Reshaping a nanobody against a Pseudoalteromonas protein

The target is a Pseudoalteromonas protein containing a C-type lysozyme inhibitor domain, and the sequence shown may be only part of it.

Target sequence: MRTQLLRAAIGVCMAGSAFAAQATIFTCSGVVTKVASHNGNFEVRYNSERFGAQMEPVIIYDTHTYLLGPVLKAIEAGQTSGTIYNLVIENRDGSDTRCYDGESENALIGISKKY

Starting nanobody: EVQLVESGGGLVQPGGSLRLSCAASGRTSSIYAMAWFRQAPGQEREFVAGIIISPGLTLYADSVRGRFTNSRDNSKNTLYLQMNSLRAEDTAVYYCAAIVVPDNRSVNNPDDYDYWGQGTLVTVSS

Structure prediction before any mutation:
């Protein structure tokens, strides 16, 4: 209901700007724990540094399968030393939940070790 | 603490080109991302172009894609914005900004940036 009410209010103001919806690109830090194939994509799971909890998975789509190698290295580093990584995430559905425990469509577009 | 100093702004005719520079100093090894934002009179600041330094990911607003190119010096302390095919709507004050604390930060939201330059004015007018 929150999402529906917000969309209704914005929809009245945004009739012309619905075509200008822009992806939100943000970074979440955590320990990468798993990757698994699902329906032709790969789901990446991580434990958030911010919340100390497992987050909803981020998705490697078929255009970004080059991220699998780096993700596997991050999982190994997480298991051996708890190494924290920065995950660069693109959300395309207009939700601004960022690194919170949300149900947003989130694509992984980058990953690197946090110092 | 990071200091950012922009340069390269000026007056240019439509269709012209300009190159902006952003020199970073201070604790530059702690910089996670750098970006260009711009603000026209009466408008909110808007994202123009950015780079997440590791893994070297460059990002562009749709309004500038194909016309503007973001790049860094090999020394990695200077960010450039090459602006080609300039239009009147590109007139704005251009700001360089940096993120040091990356978690839960949106790279295209100006409110999430830790450090800002003072800005450089670009005027596109005949």
């Amino acid at each position: 209901m929150r999402t529906q009410l917000l969309r209704a209010a914005i929809g009245v103001c945004m009739a012309g700007s619905a075509f200008a919806a822009q992806a939100t690109i943000f970074t979440c830090s955590g320990v990468v724990t798993k990757v698994a194939s699902h329906n032709g994509n790969f789901e990446v799971r991580y434990n958030s540094e911010r919340f100390g909890a497992q987050m909803e998975p981020v998705i490697i789509y078929d255009t970004h399968t080059y991220l699998l190698g780096p993700v596997l290295k991050a999982i190994e580093a997480g298991q051996t030393s708890g190494t924290i990584y920065n995950l660069v995430i693109e959300n395309r559905d207009g939700s601004d939940t960022r690194c919170y425990d949300g149900e947003s469509e989130n694509a992984l577009i980058g990953i690197s070790k946090k110092y | 603490e990071v200091q950012l100093v922009e340069s390269g702004g000026g007056l240019v005719q439509p269709g012209g080109s300009l190159r902006l520079s952003c020199a970073a100093s201070g604790r530059t090894s702690s910089i996670y991302a750098m970006a260009w934002f711009r603000q026209a009179p009466g408008q909110e600041r808007e994202f123009v172009a950015g780079i997440i330094i590791s893994p070297g990911l460059t990002l562009y607003a749709d309004s500038v894609r194909g016309r503007f190119t973001n790049s860094r010096d090999n020394s990695k302390n200077t960010l450039y914005l090459q602006m080609n095919s300039l239009r009147a709507e590109d007139t704005a004050v251009y700001y360089c900004a940096a993120i040091v604390v990356p978690d839960n930060r949106s790279v295209n939201n100006p409110d999430d940036y830790d450090y800002w330059g003072q800005g450089t004015l670009v005027t596109v007018s005949s």

The site spans the target's strand from T24 to S29, stretches of other strands, and nearby loops, including those bearing R50 and R98. Residues are numbered sequentially along each chain, without an antibody numbering scheme. Every structure here is predicted, and every verdict on binding is computed from those structures rather than measured.

Each mutant is made from, and compared with, the best design so far, called the template. Swaps are always in the nanobody.

1. Problem: S54 in CDR2 makes a backbone hydrogen bond to target S112, and D112 in CDR3 forms a salt bridge with target R98. With S54→P and D112→P, would you call the mutant a stronger or weaker predicted binder? Solution: Weaker, and no reliable pose emerges. Proline restricts the backbone and cannot replace aspartate's charge, so either swap could be responsible.

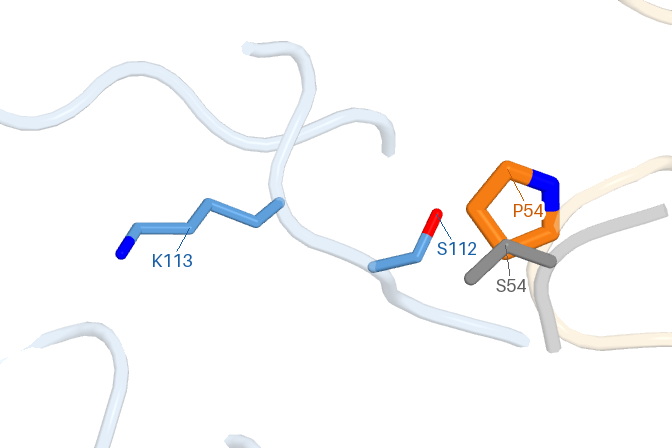
S54→P beside target S112 and K113, with the old side chain gray, the new one orange and target residues blue. Each close-up shows one of several predicted models, with close polar atoms joined by dashes; some don't hold up in repeat predictions, and the text doesn't count them.

2. Problem: D103 in CDR3 rests against target S29, hydrogen-bonds to its backbone and forms a salt bridge with target R50. What would you expect D103→N to do to modelled binding, if anything? Solution: Probably weaken it. The mutant's placement is uncertain. Asparagine is about the same size as aspartate but neutral, which suggests that the negative charge facing R50 matters.

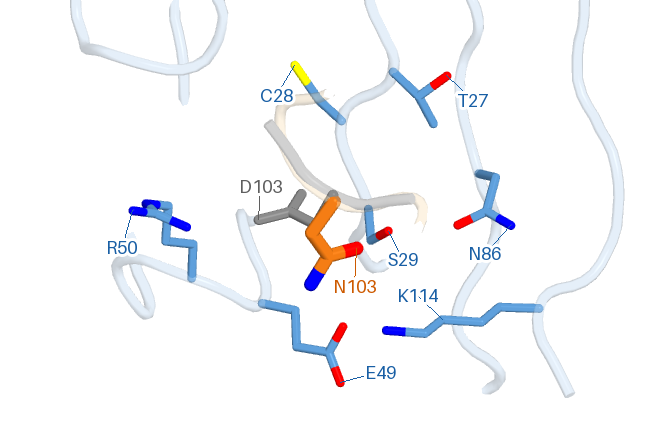
D103→N, overlaid on the template's pose, near target S29 and R50.

3. Problem: L57 in CDR2 lies against target I109, while D103 engages target S29 and R50. Say what L57→S with D103→L does to the predicted interaction. Solution: It loosens it, leaving no trustworthy pose. A nonpolar contact is offered a small polar group, and a charged one a hydrocarbon. Both look like mismatches, though their effects cannot be separated.

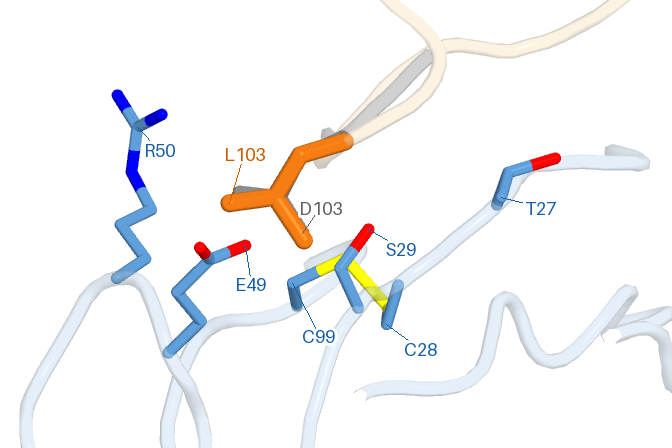
D103→L, laid onto the template's pose, with target S29 and R50.

4. Problem: In CDR3, P102 touches target T27, and N108 hydrogen-bonds to the backbone of target A23. If P102→R and N108→H are made, is predicted binding stronger or weaker? Solution: Weaker, with no dependable docking. Losing proline may relax the loop, or histidine's ring may not reproduce asparagine's bond.

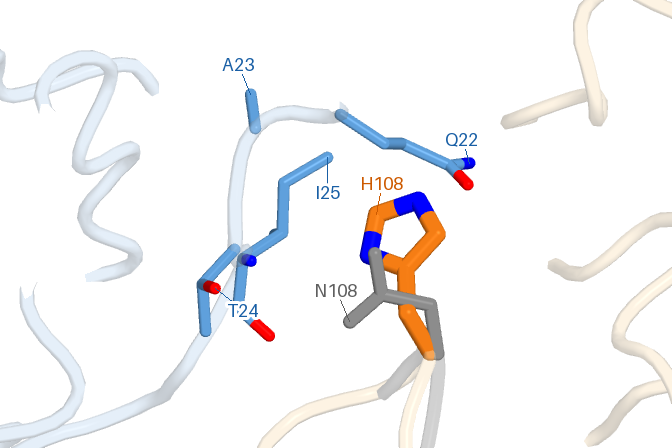
N108→H, superimposed on the template's pose, by target A23 and T24.

5. Problem: R105 in CDR3 shares a backbone-to-backbone hydrogen bond with target T27. How would you expect R105→P to affect computed affinity? Solution: Probably lower it. The complex cannot be modelled with confidence. Proline has no amide hydrogen and adopts few backbone angles, so it likely disturbs the loop's pairing with the target strand.

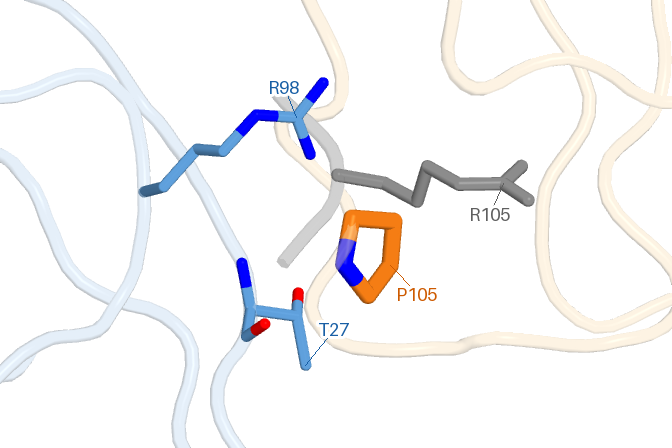
R105→P alongside target T27 and R98.

6. Problem: D103 bonds to target S29 and R50, and N108 to the backbone of target A23. What do D103→G and N108→S do to the modelled interaction? Solution: They loosen it, and the binding position is unresolved. Glycine gives up the acid, and serine has less reach than asparagine. The lost charge might suffice, judging by mutant 2.

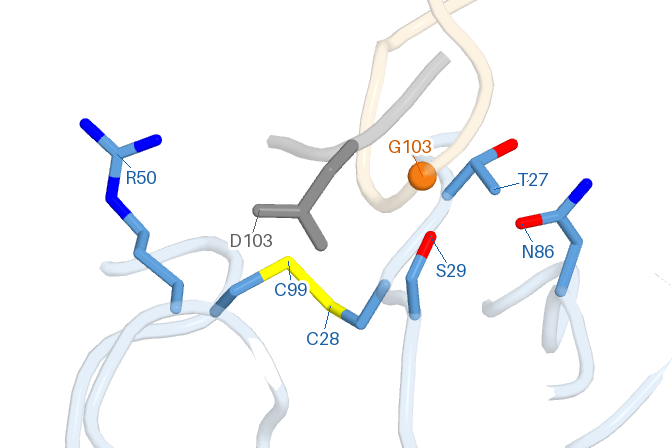
D103→G, placed on the template's pose, near target S29 and R50.

7. Problem: V107 in CDR3 pairs its backbone with that of target I25 and also nestles against that residue. Would V107→L give a stronger or weaker predicted binder? Solution: Stronger, and this mutant becomes the template. Leucine keeps both interactions with I25. The contacts alone do not explain the gain, though a longer nonpolar side chain may fill the space better.

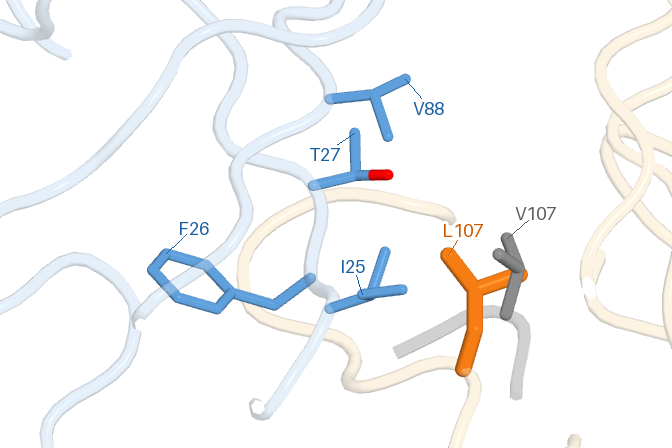
V107→L among target I25, F26, T27 and V88.

8. Problem: Y32 in CDR1 hydrogen-bonds to target T27 and leans on both T27 and N86. I52 in CDR2 touches target V88. What would you expect from Y32→A with I52→V? Solution: Much weaker predicted binding, with no credible pose. Both side chains shrink, plausibly leaving gaps, and alanine cannot supply tyrosine's hydroxyl. Neither swap can be singled out here.

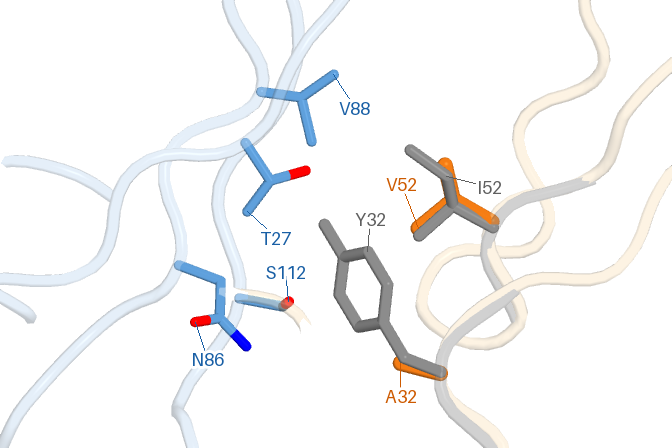
Y32→A and I52→V, overlaid on the template's pose, with target T27, N86 and V88.

9. Problem: In this template, D103 retains its contacts with target S29 and R50 and adds a backbone hydrogen bond to R50. R105 pairs with the backbone of target T27. Say what D103→W and R105→F do to the predicted interaction. Solution: They loosen it greatly, and no convincing arrangement is found. Two charged residues become bulky aromatics, which may crowd the loop as well as removing the salt bridge.

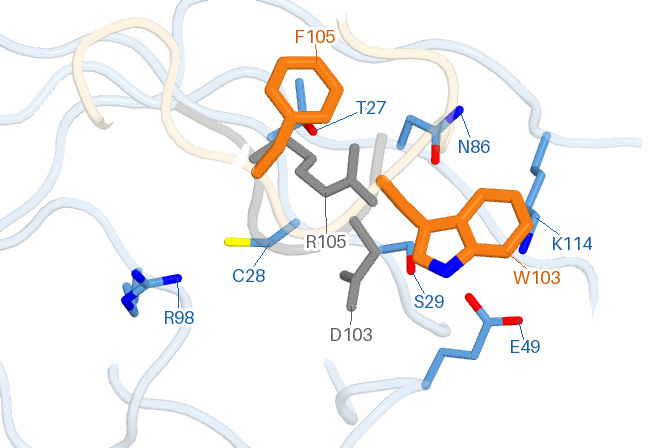
D103→W and R105→F near target T27, S29 and R98.

10. Problem: Y32 hydrogen-bonds to target T27 and covers T27 and N86, while D103 holds target S29 and R50. With Y32→F and D103→E, is the mutant predicted to bind more strongly or more weakly? Solution: Far more weakly, without a settled pose. The ring and the charge survive, but phenylalanine lacks the hydroxyl and glutamate is one carbon longer. At least one of these positions seems to need precise chemistry or geometry.

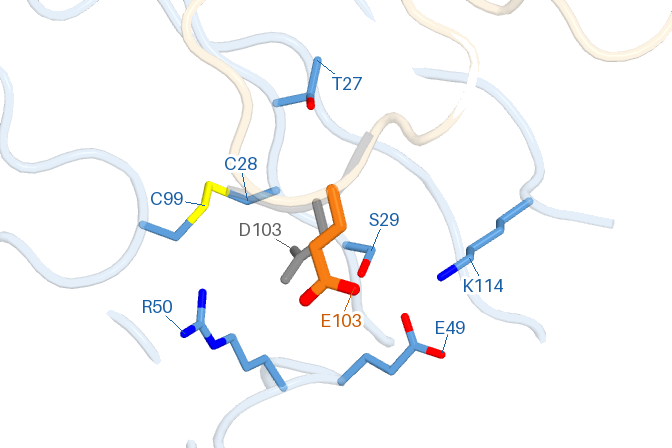
D103→E next to target S29, E49 and R50.

11. Problem: S54 has its backbone hydrogen bond to target S112, and its CDR2 neighbour T58 makes no consistent contact with the target. What would you expect S54→D and T58→I to do to modelled binding? Solution: Probably strengthen it, so both swaps enter the template. The pose shifts, and D54 keeps the bond while also pressing against S112. I58 still has no lasting target contact. The added packing may help, but I58 could act indirectly, so the credit belongs to the pair.

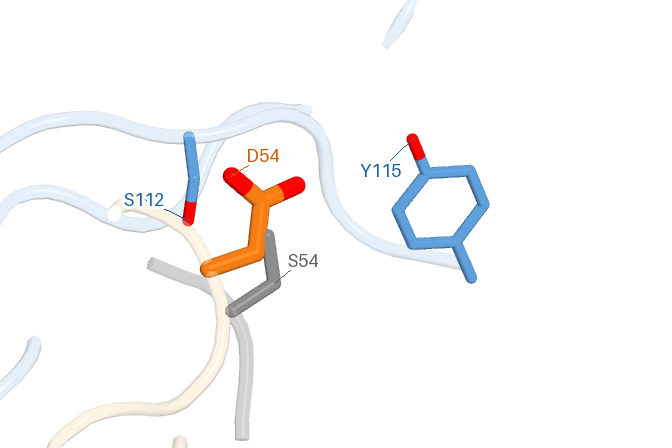
S54→D with target S112 and Y115.

12. Problem: P102 sits against target T27, whereas P110, also in CDR3, has no regular contact with the target. What do P102→L and P110→L do to the computed interaction? Solution: They loosen it sharply, and the nanobody cannot be placed reliably. One or both prolines may hold CDR3 in shape, a job that needs no direct contact.

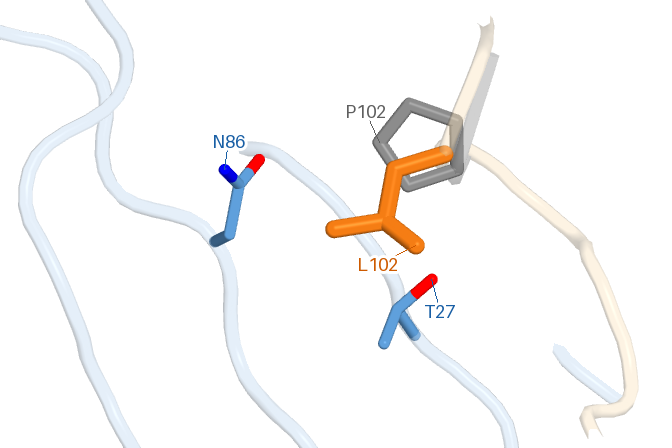
P102→L beside target T27 and N86.

13. Problem: Y32 still packs against target T27 and N86 and hydrogen-bonds to T27. If Y32→G is the only swap, would you call the result a stronger or weaker predicted binder? Solution: Much weaker, with the pose left in doubt. This isolates position 32. Removing its side chain presumably costs both packing and the hydrogen bond, and glycine may also make CDR1 floppier.

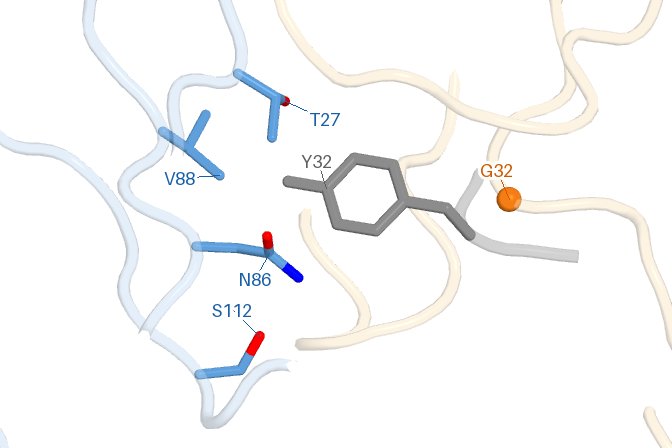
Y32→G facing target T27, N86, V88 and S112.

14. Problem: Take the same tyrosine, with the same contacts to target T27 and N86. How would you expect Y32→L to change predicted affinity? Solution: Probably reduce it severely. Again, no firm pose is obtained. Nonpolar bulk appears insufficient against these polar residues. All the replacements tried here lack the hydroxyl, although phenylalanine, the closest test of its role, comes with a second swap.

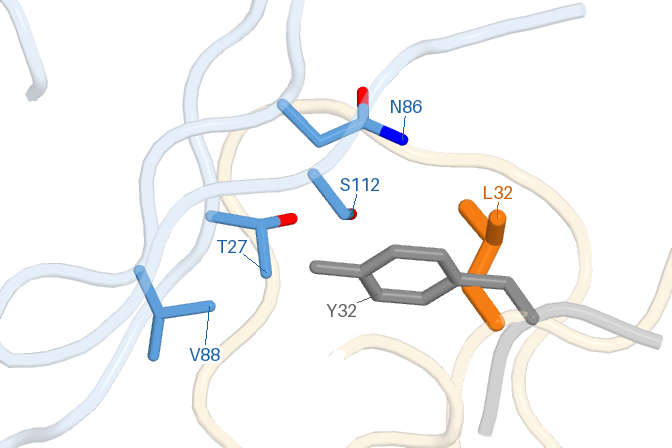
Y32→L with target T27 and N86 nearby.

15. Problem: S106 in CDR3 hydrogen-bonds to the backbone of target I25. Say what S106→R does to the modelled interaction. Solution: It tightens it, and this mutant is the new template. The pose shifts. R106 gives up serine's bond, lies against target T24, D96 and R98, and forms a salt bridge with D96. Binder P102 also gains contact with target N86. The new packing and charge pairing likely outweigh the lost bond and the nearby positive charge of R98.

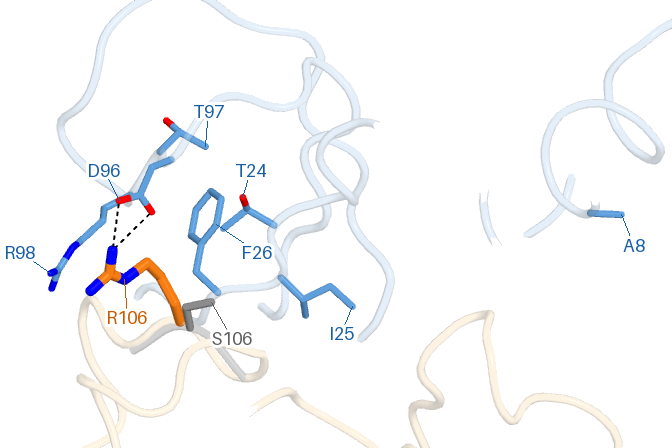
S106→R amid target T24, I25, D96 and R98.

16. Problem: L59 in CDR2 rests on target I25. Would L59→Y make a stronger or weaker predicted binder? Solution: Weaker, so the template stands. Y59 still touches I25, but binder L107 loses a contact it has in the template with target F26. The larger ring may disturb the neighbouring nonpolar packing.

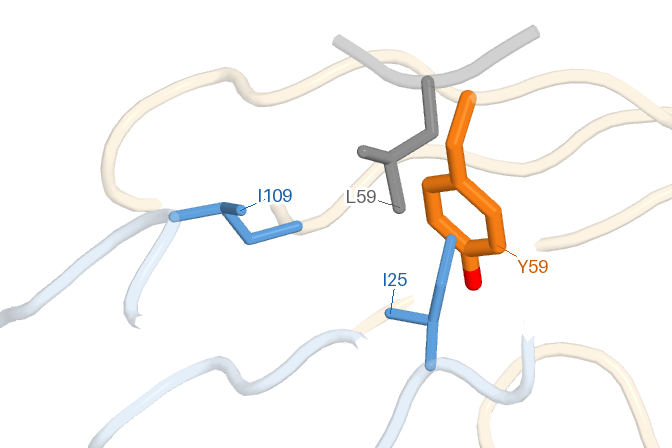
L59→Y by target I25 and I109.

The best design overall is mutant 15, which carries S54→D, T58→I, S106→R and V107→L. It is predicted to bind far better than the starting nanobody, and its interface is modelled with moderate confidence.

Final sequence: EVQLVESGGGLVQPGGSLRLSCAASGRTSSIYAMAWFRQAPGQEREFVAGIIIDPGLILYADSVRGRFTNSRDNSKNTLYLQMNSLRAEDTAVYYCAAIVVPDNRRLNNPDDYDYWGQGTLVTVSS

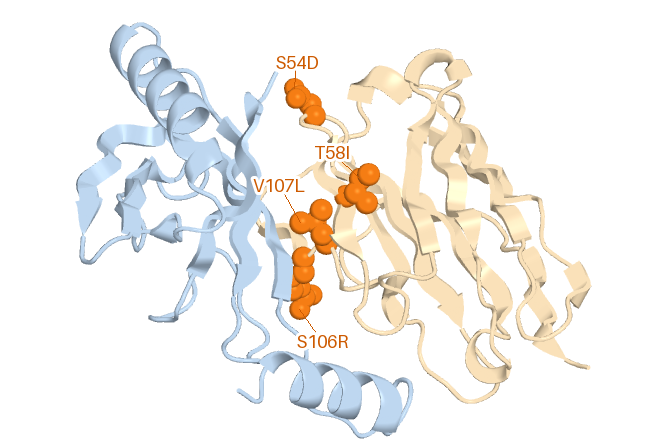
The whole final complex, with the target pale blue, the nanobody pale orange and side chains that differ from the start as orange spheres.

For this target, the predictions favor a CDR3 that runs along the strand containing I25 and T27, pairing with it through the backbones of binder N104, R105 and L107. Around that pairing they favor complementary charges: binder D103 for target R50, binder R106 for target D96, and binder D112 for target R98, although D112 is never tested alone.

They also favor tyrosine at binder position 32, offering a ring and a hydroxyl to target T27 and N86. The nonpolar patch of target I25, F26, V88 and I109 is met by aliphatic side chains, with leucine preferred to valine at binder position 107 and to tyrosine at 59. Binder I52 and L57 belong to this packing too, but are changed only alongside other swaps. Likewise, D54 and I58 are supported only as a pair.

The predictions argue against replacing Y32, neutralizing D103 or putting proline at 105. More tentatively, they discourage lengthening D103, replacing N108 or removing the CDR3 prolines at 102 and 110.